Interviewer: The target is a YueH family protein from Paenibacillus, possibly a single domain of it: MLDKPIYVRMALEMLQVNSFESLKDFGSIPVYFANDPYNMLCMIGIPDWRWSYLYSYSRPEEEEGKRLLEALSDRGGPLAVERAEKLAHEISDYMIRFTTTKLKKDY

The starting binder is an antibody Fv, numbered sequentially along each chain: VH: EVQLLESGGGLVQPGGSLRLSCAASGFISIYDAYSWVRQAPGKGLEWVSAIIGSGGLTYYADSVKGRFTISRDNSKNTLYLQMNSLRAEDTAVYYCAKLGVFTRTIEFWGQGTLVTVSS VL: DIQMTQSPSSLSASVGDRVTITCRASQSIGNRVNWYQQKPGKAPKLLIYAASSLYSGVPSRFSGSGSGTDFTLTISSLQPEDFATYYCQQGYDYPLTFGQGTKVEIK

This is the structural model for those sequences.
């Protein structure tokens, strides 16, 4: 039986935060990334906007990237399509360099 | 299936201009990315430029920056490369390519169009 | 810019031989390597993406491996139709770059 403090500590070590150039006009909005390697998922959150997206590593990257773009830019999303395109690209680039590579190697 | 057909190649003098076109057909989305890749005779592949999404993001190789402009007309599903101040080293077959926005993988290539820059 | 250095620049091999082509990146690029085959007078064709993923319709004798800076394309049993030039390409950062190519000749 895993100790509750160990589980919480492991989850916090999987949390990453970044800010992106396409969001500078909004005052340096932080974007949070919480990897769940056992379920092949990453929770992406922008708490300032009460927005989140559950990114699946199980889908092909181009398909999931387009779904992320749609979630950022649809009628209920926080961004106009041009900025959503730029942010989706920046997030995908960040995940390739800092989150996705570590996860894919382990699984 | 995506199909890409280049046109507009030909012979041009140094310092001249030429505009390449690439007609895209099949499943085409405003979220797609496109690229130009060139190959000088007997040489390897050289990436030239990319345009991403609705055309808000463009990228260029240093060798063409300031001289070449990539653009797209979404109503016509057509990609363009405006080439100005052409030099002999721009002589190549130019390929139109569909680029994965997130993978940066080139899945679909056109047949190529030859540009010759010679006096 | 990220340079991709291929080795060898050319090779000759017999039908049935195992052929190995290597590609080295000037910096770590995760798994962001694609491999292409080009026959004379034809446009390139995608073989391998994300370092090791076989593109649809590509024969299983082709495989890719590696991560970070060192990548390998392997043809397990060379066939007459594999006479071509092979290129690696990094998809990690703009400008995108190709290796200089490896010409494979059948003895």
């Amino acid at each position: 039986m895993l100790d509750k403090p160990i589980y919480v500590r492991m989850a916090l070590e999987m949390l990453q935060v970044n800010s992106f150039e396409s969001l500078k006009d909004f005052g340096s909005i932080p974007v949070y990334f919480a990897n769940d390697p056992y379920n092949m998922l990453c929770m992406i959150g922008i708490p300032d906007w009460r927005w989140s997206y559950l990114y699946s590593y199980s889908r092909p990257e181009e398909e999931e990237g387009k779904r992320l773009l749609e979630a950022l830019s649809d009628r209920g999303g926080p961004l106009a399509v041009e900025r959503a395109e730029k942010l989706a690209h920046e997030i995908s680039d960040y995940m390739i360099r800092f989150t996705t590579t570590k996860l894919k190697k382990d699984y | 299936e995506v199909q890409l057909l280049e046109s507009g190649g030909g012979l041009v003098q140094p310092g001249g201009s030429l505009r390449l076109s690439c007609a895209a057909s099949g499943f085409i989305s405003i979220y797609d990315a496109y690229s130009w890749v060139r190959q000088a005779p007997g040489k390897g592949l050289e990436w030239v430029s990319a345009i991403i999404g609705s055309g808000g993001l463009t990228y260029y190789a240093d060798s063409v920056k300031g001289r070449f402009t990539i653009s797209r007309d979404n109503s016509k599903n057509t990609l363009y490369l405006q080439m100005n101040s052409l030099r002999a080293e721009d002589t190549a077959v130019y390929y139109c390519a569909k680029l994965g926005v997130f993978t940066r993988t080139i899945e679909f290539w056109g047949q190529g169009t030859l540009v010759t820059v010679s006096s | 810019d990220i340079q991709m250095t291929q080795s060898p620049s050319s090779l000759s091999a017999s039908v049935g031989d195992r052929v190995t082509i290597t590609c080295r990146a000037s910096q770590s690029i995760g798994n962001r390597v694609n491999w292409y085959q080009q026959k004379p007078g034809k446009a390139p064709k995608l073989l391998i993406y994300a370092a090791s993923s076989l593109y649809s319709g590509v024969p299983s004798r082709f495989s890719g491996s590696g991560s970070g800076t060192d990548f390998t394309l392997t043809i397990s049993s060379l066939q007459p139709e594999d006479f071509a030039t092979y290129y690696c390409q990094q998809g990690y950062d703009y400008p995108l770059t190709f290796g200089q190519g490896t010409k494979v000749e059948i003895k």

Where does it sit?

Designer: On a helical surface rich in acidic residues. Heavy-chain CDR-H3 meets target Glu62 and His89, heavy-chain Asp32 pairs with target Lys66, and light-chain Arg32 with target Glu61. All structures and binding effects here are computed, not measured.

Interviewer: What does heavy-chain Y31G do?

Designer: It is predicted to be beneficial. This CDR-H1 tyrosine has no steady target contact, and glycine only grazes target Lys66, which heavy-chain Lys98 now approaches despite their like charges. The contacts don't explain the gain, but this variant becomes the working design.

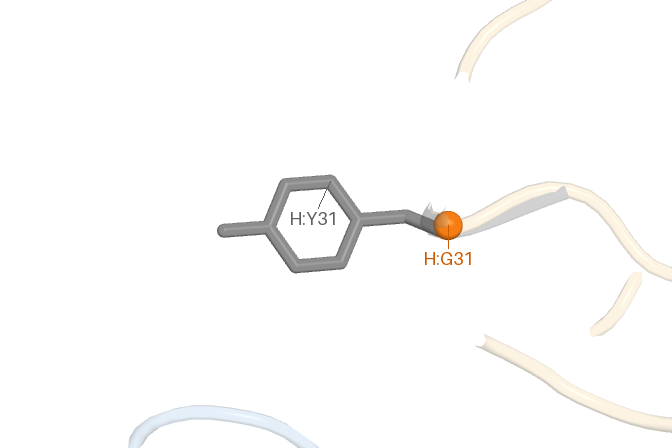
Heavy-chain Y31G, old side chain gray and new residue orange, with no target residue (blue in these close-ups) near enough to draw. Throughout, dashed lines are the polar contacts of just the one model drawn; the description keeps to bonds found in a majority of the models.

Interviewer: And light-chain R32Y?

Designer: The prediction is deleterious. In the working design, this CDR-L1 arginine forms salt bridges with target Glu61 and Asp93, lies against His89 and hydrogen-bonds to Ser92. With tyrosine, no reliable pose emerges, perhaps because the charge pairing is gone.

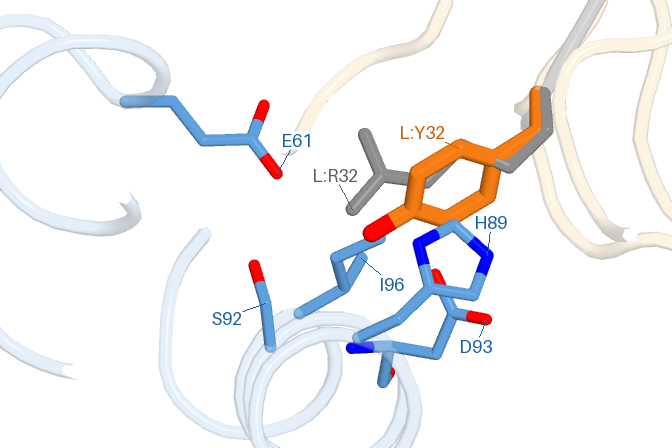
Light-chain R32Y near target Glu61, His89, Ser92, Asp93 and Ile96.

Interviewer: What about heavy-chain Y59F with light-chain R32N?

Designer: Together they are predicted to be deleterious. The binder docks differently: heavy-chain position 59 in CDR-H2 trades faint contact with target Glu82 and Glu85 for faint contact with Leu103, and the asparagine finds no steady partner. I suspect the lost salt bridges, though the edits aren't separated.

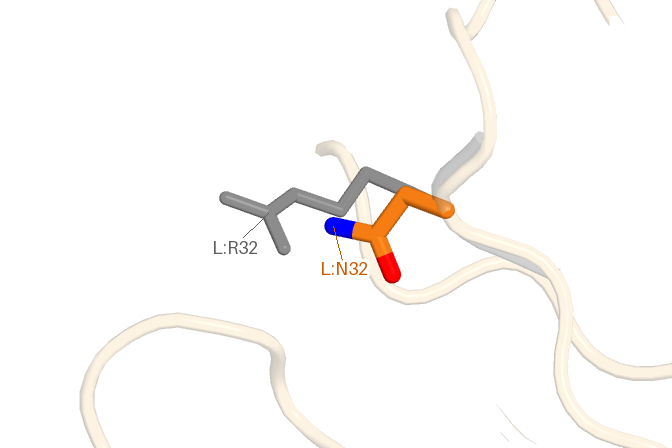
Light-chain R32N, with no target residue within drawing distance.

Interviewer: How does heavy-chain L57S fare?

Designer: It comes out neutral in the prediction. The CDR-H2 leucine rests on target Glu82, whereas serine just brushes Lys86 in a shifted pose. That packing seems dispensable, but the working design keeps leucine.

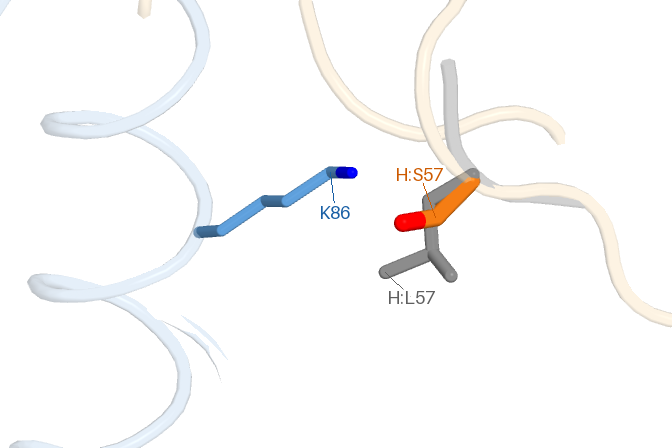
Heavy-chain L57S beside target Lys86.

Interviewer: And heavy-chain V101L, in CDR-H3?

Designer: Also predicted to be neutral. The backbone hydrogen bond to target Glu62 survives, while the side chain moves from target Lys66 to His89 and heavy-chain Phe102 picks up Lys66. It looks like an even trade, and valine stays.

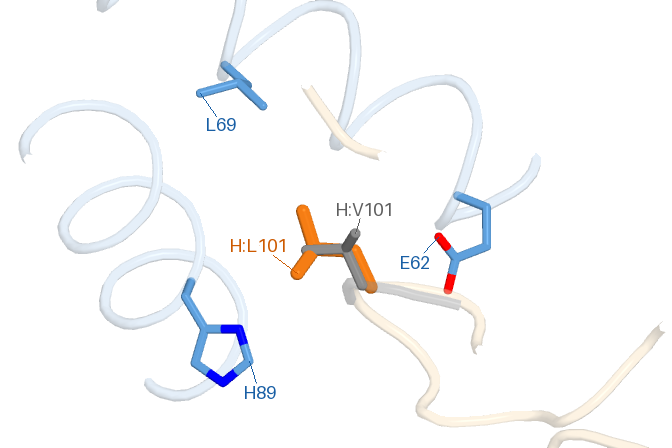
Heavy-chain V101L among target Glu62, Leu69 and His89.

Interviewer: What happens with heavy-chain L57H and F102L?

Designer: The pair is predicted to be strongly deleterious, with no dependable pose. Leu57 normally contacts target Glu82, while Phe102 in CDR-H3 spreads over target Glu61, Glu62, Gly65, Ala88 and Ser92. Leucine may not fill the ring's place, although the histidine could also contribute.

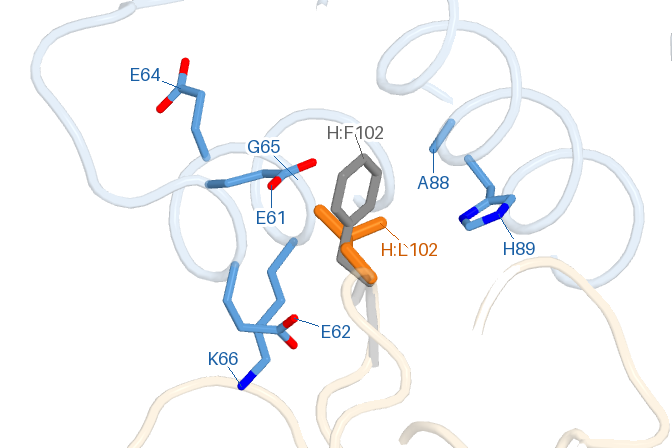
Heavy-chain F102L near target Glu61, Glu62, Gly65, Ala88 and His89.

Interviewer: What about heavy-chain G100H?

Designer: A strongly deleterious effect is predicted. This CDR-H3 glycine only skims target Glu62, yet histidine leaves the binder without a convincing pose. Its rigid, polar ring may fit poorly here, but the contacts don't establish why.

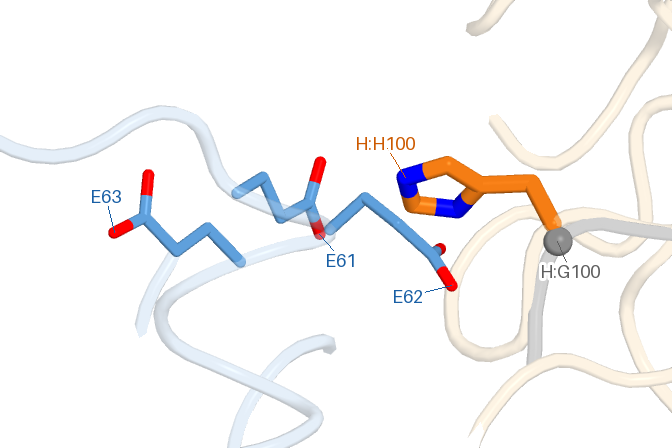
Heavy-chain G100H beside target Glu61, Glu62 and Glu63.

Interviewer: And heavy-chain I52L with V101S?

Designer: That combination is predicted to be beneficial. In CDR-H2, Ile52 has no steady contact, whereas leucine settles against target Glu85 and His89, and neighboring Gly53 gains a backbone hydrogen bond to Glu85. Ser101 keeps the backbone bond to target Glu62 and adds hydrogen bonds to His89. Heavy-chain Phe102 swaps target Glu61 for Lys66, and heavy-chain Lys98 no longer crowds that lysine. Neither edit can take sole credit, and both enter the working design.

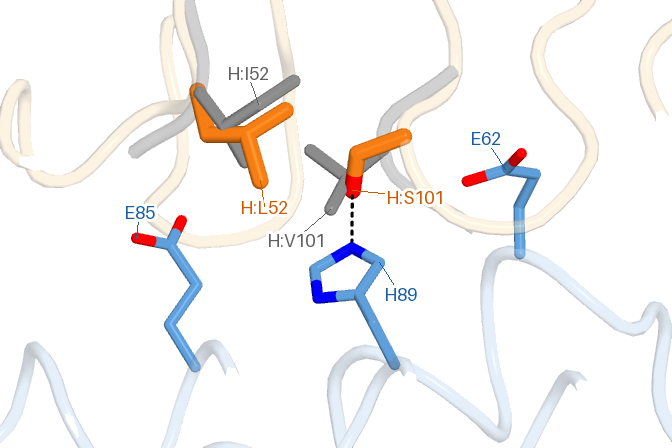
Heavy-chain I52L and V101S with target Glu62, Glu85 and His89.

Interviewer: What does heavy-chain S101G do from there?

Designer: It is predicted to be strongly deleterious. Serine bonds to target Glu62 and His89, while glycine yields no trustworthy pose. Since valine and leucine were tolerated earlier, the hydroxyl probably isn't the whole story. Having a side chain may fill space and steady the loop.

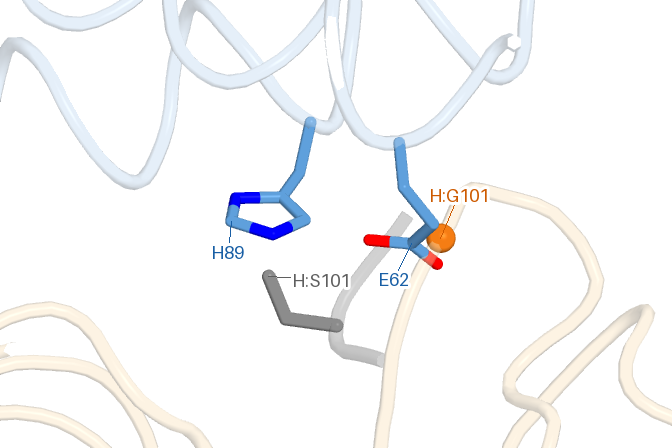
Heavy-chain S101G near target Glu62 and His89.

Interviewer: How about heavy-chain L52R with F102H?

Designer: Strongly deleterious, the prediction says, and no pose holds up. The variant replaces both the leucine against target Glu85 and His89 and the phenyl ring over Gly65 and Ala88. More polar side chains may be costly to bury there, but either edit could be responsible.

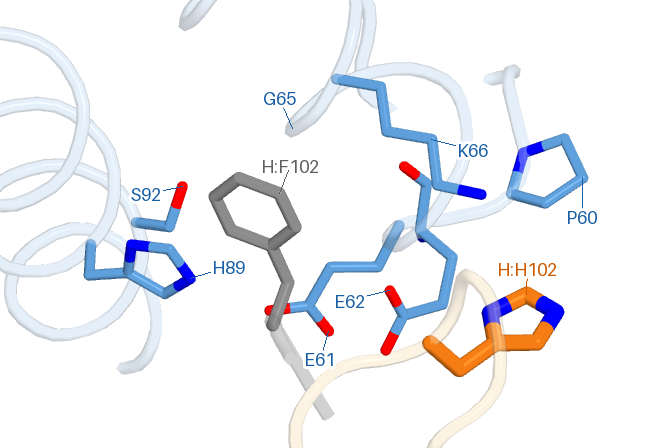
Heavy-chain F102H near target Glu62, Gly65, Lys66, His89 and Ser92.

Interviewer: And light-chain R32Y on the current working design?

Designer: Again it is predicted to be deleterious. This time tyrosine hydrogen-bonds to target Glu61 and retains contact with Ile96, but arginine's salt bridges to Glu61 and Asp93 disappear. Light-chain Tyr92 moves from target Ile96 to Arg97, which also pairs with light-chain Asp93. Those gains apparently don't replace a positive charge between acidic side chains.

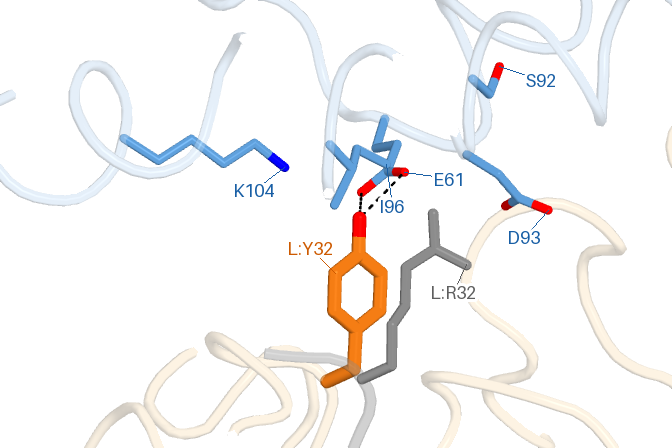
Light-chain R32Y with target Glu61, Ser92, Asp93, Ile96 and Lys104.

Interviewer: What comes of heavy-chain S29Y and G31W?

Designer: The predicted effect is neutral. Where the small CDR-H1 residues made only glancing contact, tyrosine leans on target Lys66 and hydrogen-bonds to Glu70, and tryptophan covers Leu69, Val81 and Glu85. However, heavy-chain Ile30 loses target Leu69 and light-chain Tyr92 loses target Ile96. Gains and losses may cancel, and neither edit is kept.

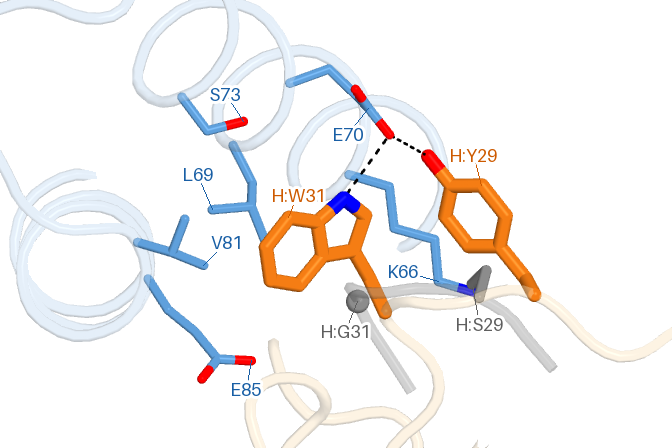
Heavy-chain S29Y and G31W near target Lys66, Leu69, Glu70, Val81 and Glu85.

Interviewer: And heavy-chain D32E?

Designer: It is predicted to be neutral. Either acid forms the CDR-H1 salt bridge with target Lys66, whose flexibility probably absorbs the difference in length. Aspartate remains.

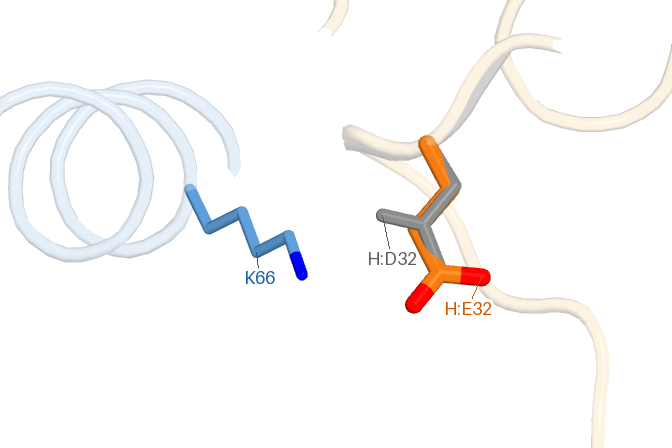
Heavy-chain D32E beside target Lys66.

Interviewer: What about heavy-chain G56T with R104N?

Designer: This variant is predicted to be deleterious. Threonine in CDR-H2 firms up glycine's slight contact with target Glu82, and light-chain Tyr92 gains target Arg97. In CDR-H3, though, arginine's salt bridge to target Asp93 gives way to an asparagine that merely grazes Glu62. The lost charge is a plausible cause, though it isn't isolated.

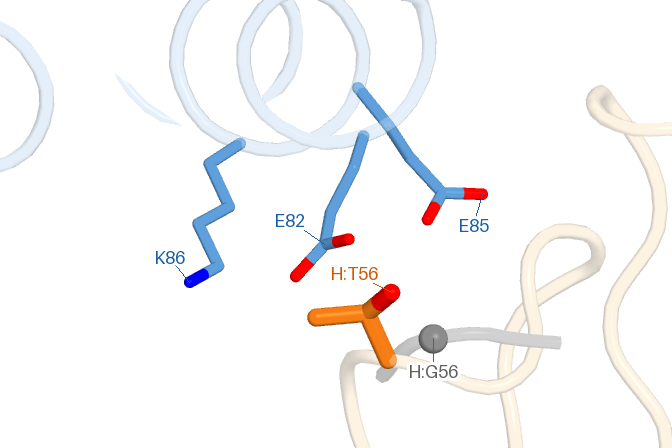
Heavy-chain G56T near target Glu82, Glu85 and Lys86.

Interviewer: How does heavy-chain G100L turn out?

Designer: The edit is predicted to be beneficial, and joins the working design. Leucine packs against target Glu62, which glycine hardly reached, while heavy-chain Thr103 gives up its own packing there. A flexible, nonpolar side chain may suit the glutamate's carbon stem better than histidine's ring, though histidine was tried on an earlier design.

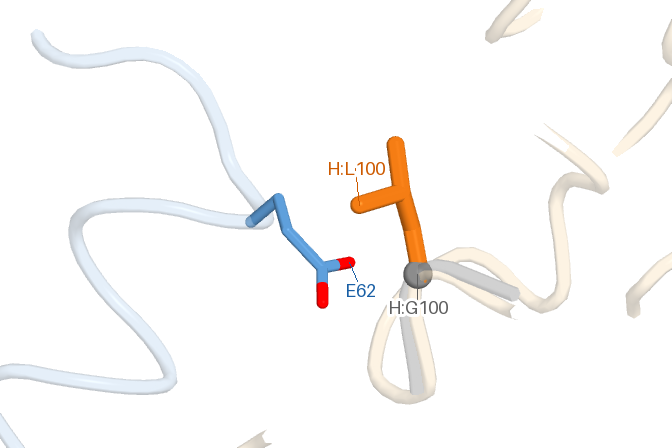
Heavy-chain G100L beside target Glu62.

Interviewer: And heavy-chain S54D?

Designer: The prediction is strongly deleterious. This CDR-H2 serine hydrogen-bonds to target Glu85 through both backbone and side chain, while aspartate scarcely reaches it. Heavy-chain Leu52 also loses Glu85, and heavy-chain Thr103 loses a hydrogen bond to target Glu62. Repulsion between carboxylates likely pushes the loop away.

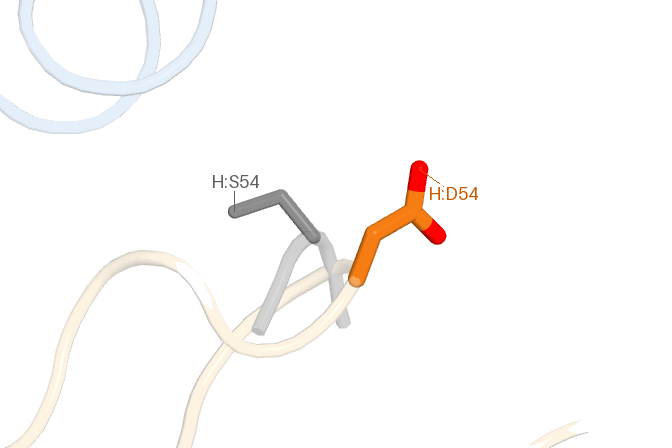
Heavy-chain S54D, with no target residue near enough to show.

Interviewer: What does heavy-chain F102Q do?

Designer: It is predicted to be strongly deleterious, leaving no credible pose. Phenylalanine contacts target Glu62, Gly65, Lys66, Ala88, His89 and Ser92. The small glycine and alanine probably leave room for a broad, hydrophobic ring that glutamine cannot mimic. As a lone edit, it points directly to this side chain's importance.

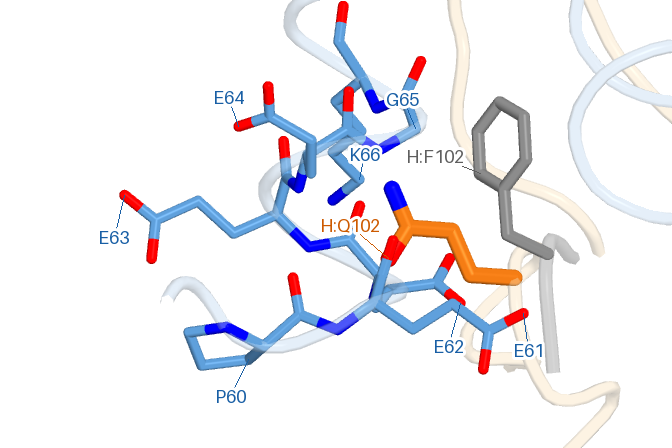
Heavy-chain F102Q near target Glu61, Glu62, Gly65 and Lys66.

Interviewer: Which design is best overall?

Designer: The one carrying heavy-chain Y31G, I52L, G100L and V101S. It is predicted to be far better than the start, with moderate confidence in the interface: VH: EVQLLESGGGLVQPGGSLRLSCAASGFISIGDAYSWVRQAPGKGLEWVSAILGSGGLTYYADSVKGRFTISRDNSKNTLYLQMNSLRAEDTAVYYCAKLLSFTRTIEFWGQGTLVTVSS VL: DIQMTQSPSSLSASVGDRVTITCRASQSIGNRVNWYQQKPGKAPKLLIYAASSLYSGVPSRFSGSGSGTDFTLTISSLQPEDFATYYCQQGYDYPLTFGQGTKVEIK

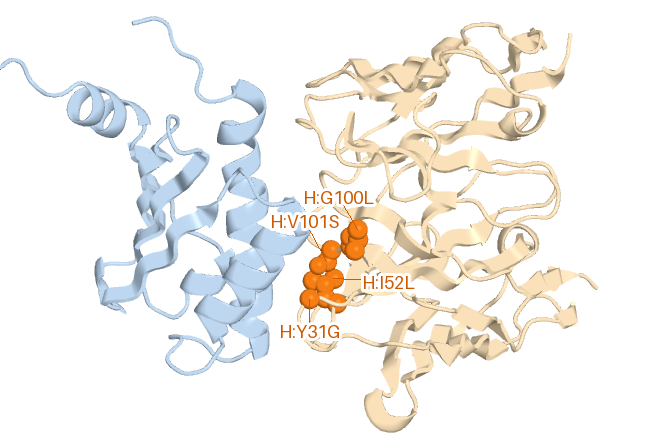
The final complex, target pale blue and binder pale orange, with side chains that differ from the start as orange spheres.

Interviewer: So what does this target want from a binder?

Designer: The predictions favor a CDR-H3 with phenylalanine at heavy-chain 102 over target Gly65 and Ala88, leucine at 100 against target Glu62, and serine at 101 bonding to target Glu62 and His89. In CDR-H2, they favor Ser54 as a hydrogen-bond donor to target Glu85, and Leu52 beside it, though that leucine's benefit appears only together with Ser101. Target Glu61 and Asp93 suit arginine at light-chain 32, and probably at heavy-chain 104.

Target Lys66 accepts either acid at heavy-chain 32, and glycine is preferred over tyrosine at heavy-chain 31. The predictions argue against an acid facing target Glu85, neutral replacements for those arginines, and, in the heavy chain, histidine at 100, glycine at 101 or losing the phenyl ring at 102.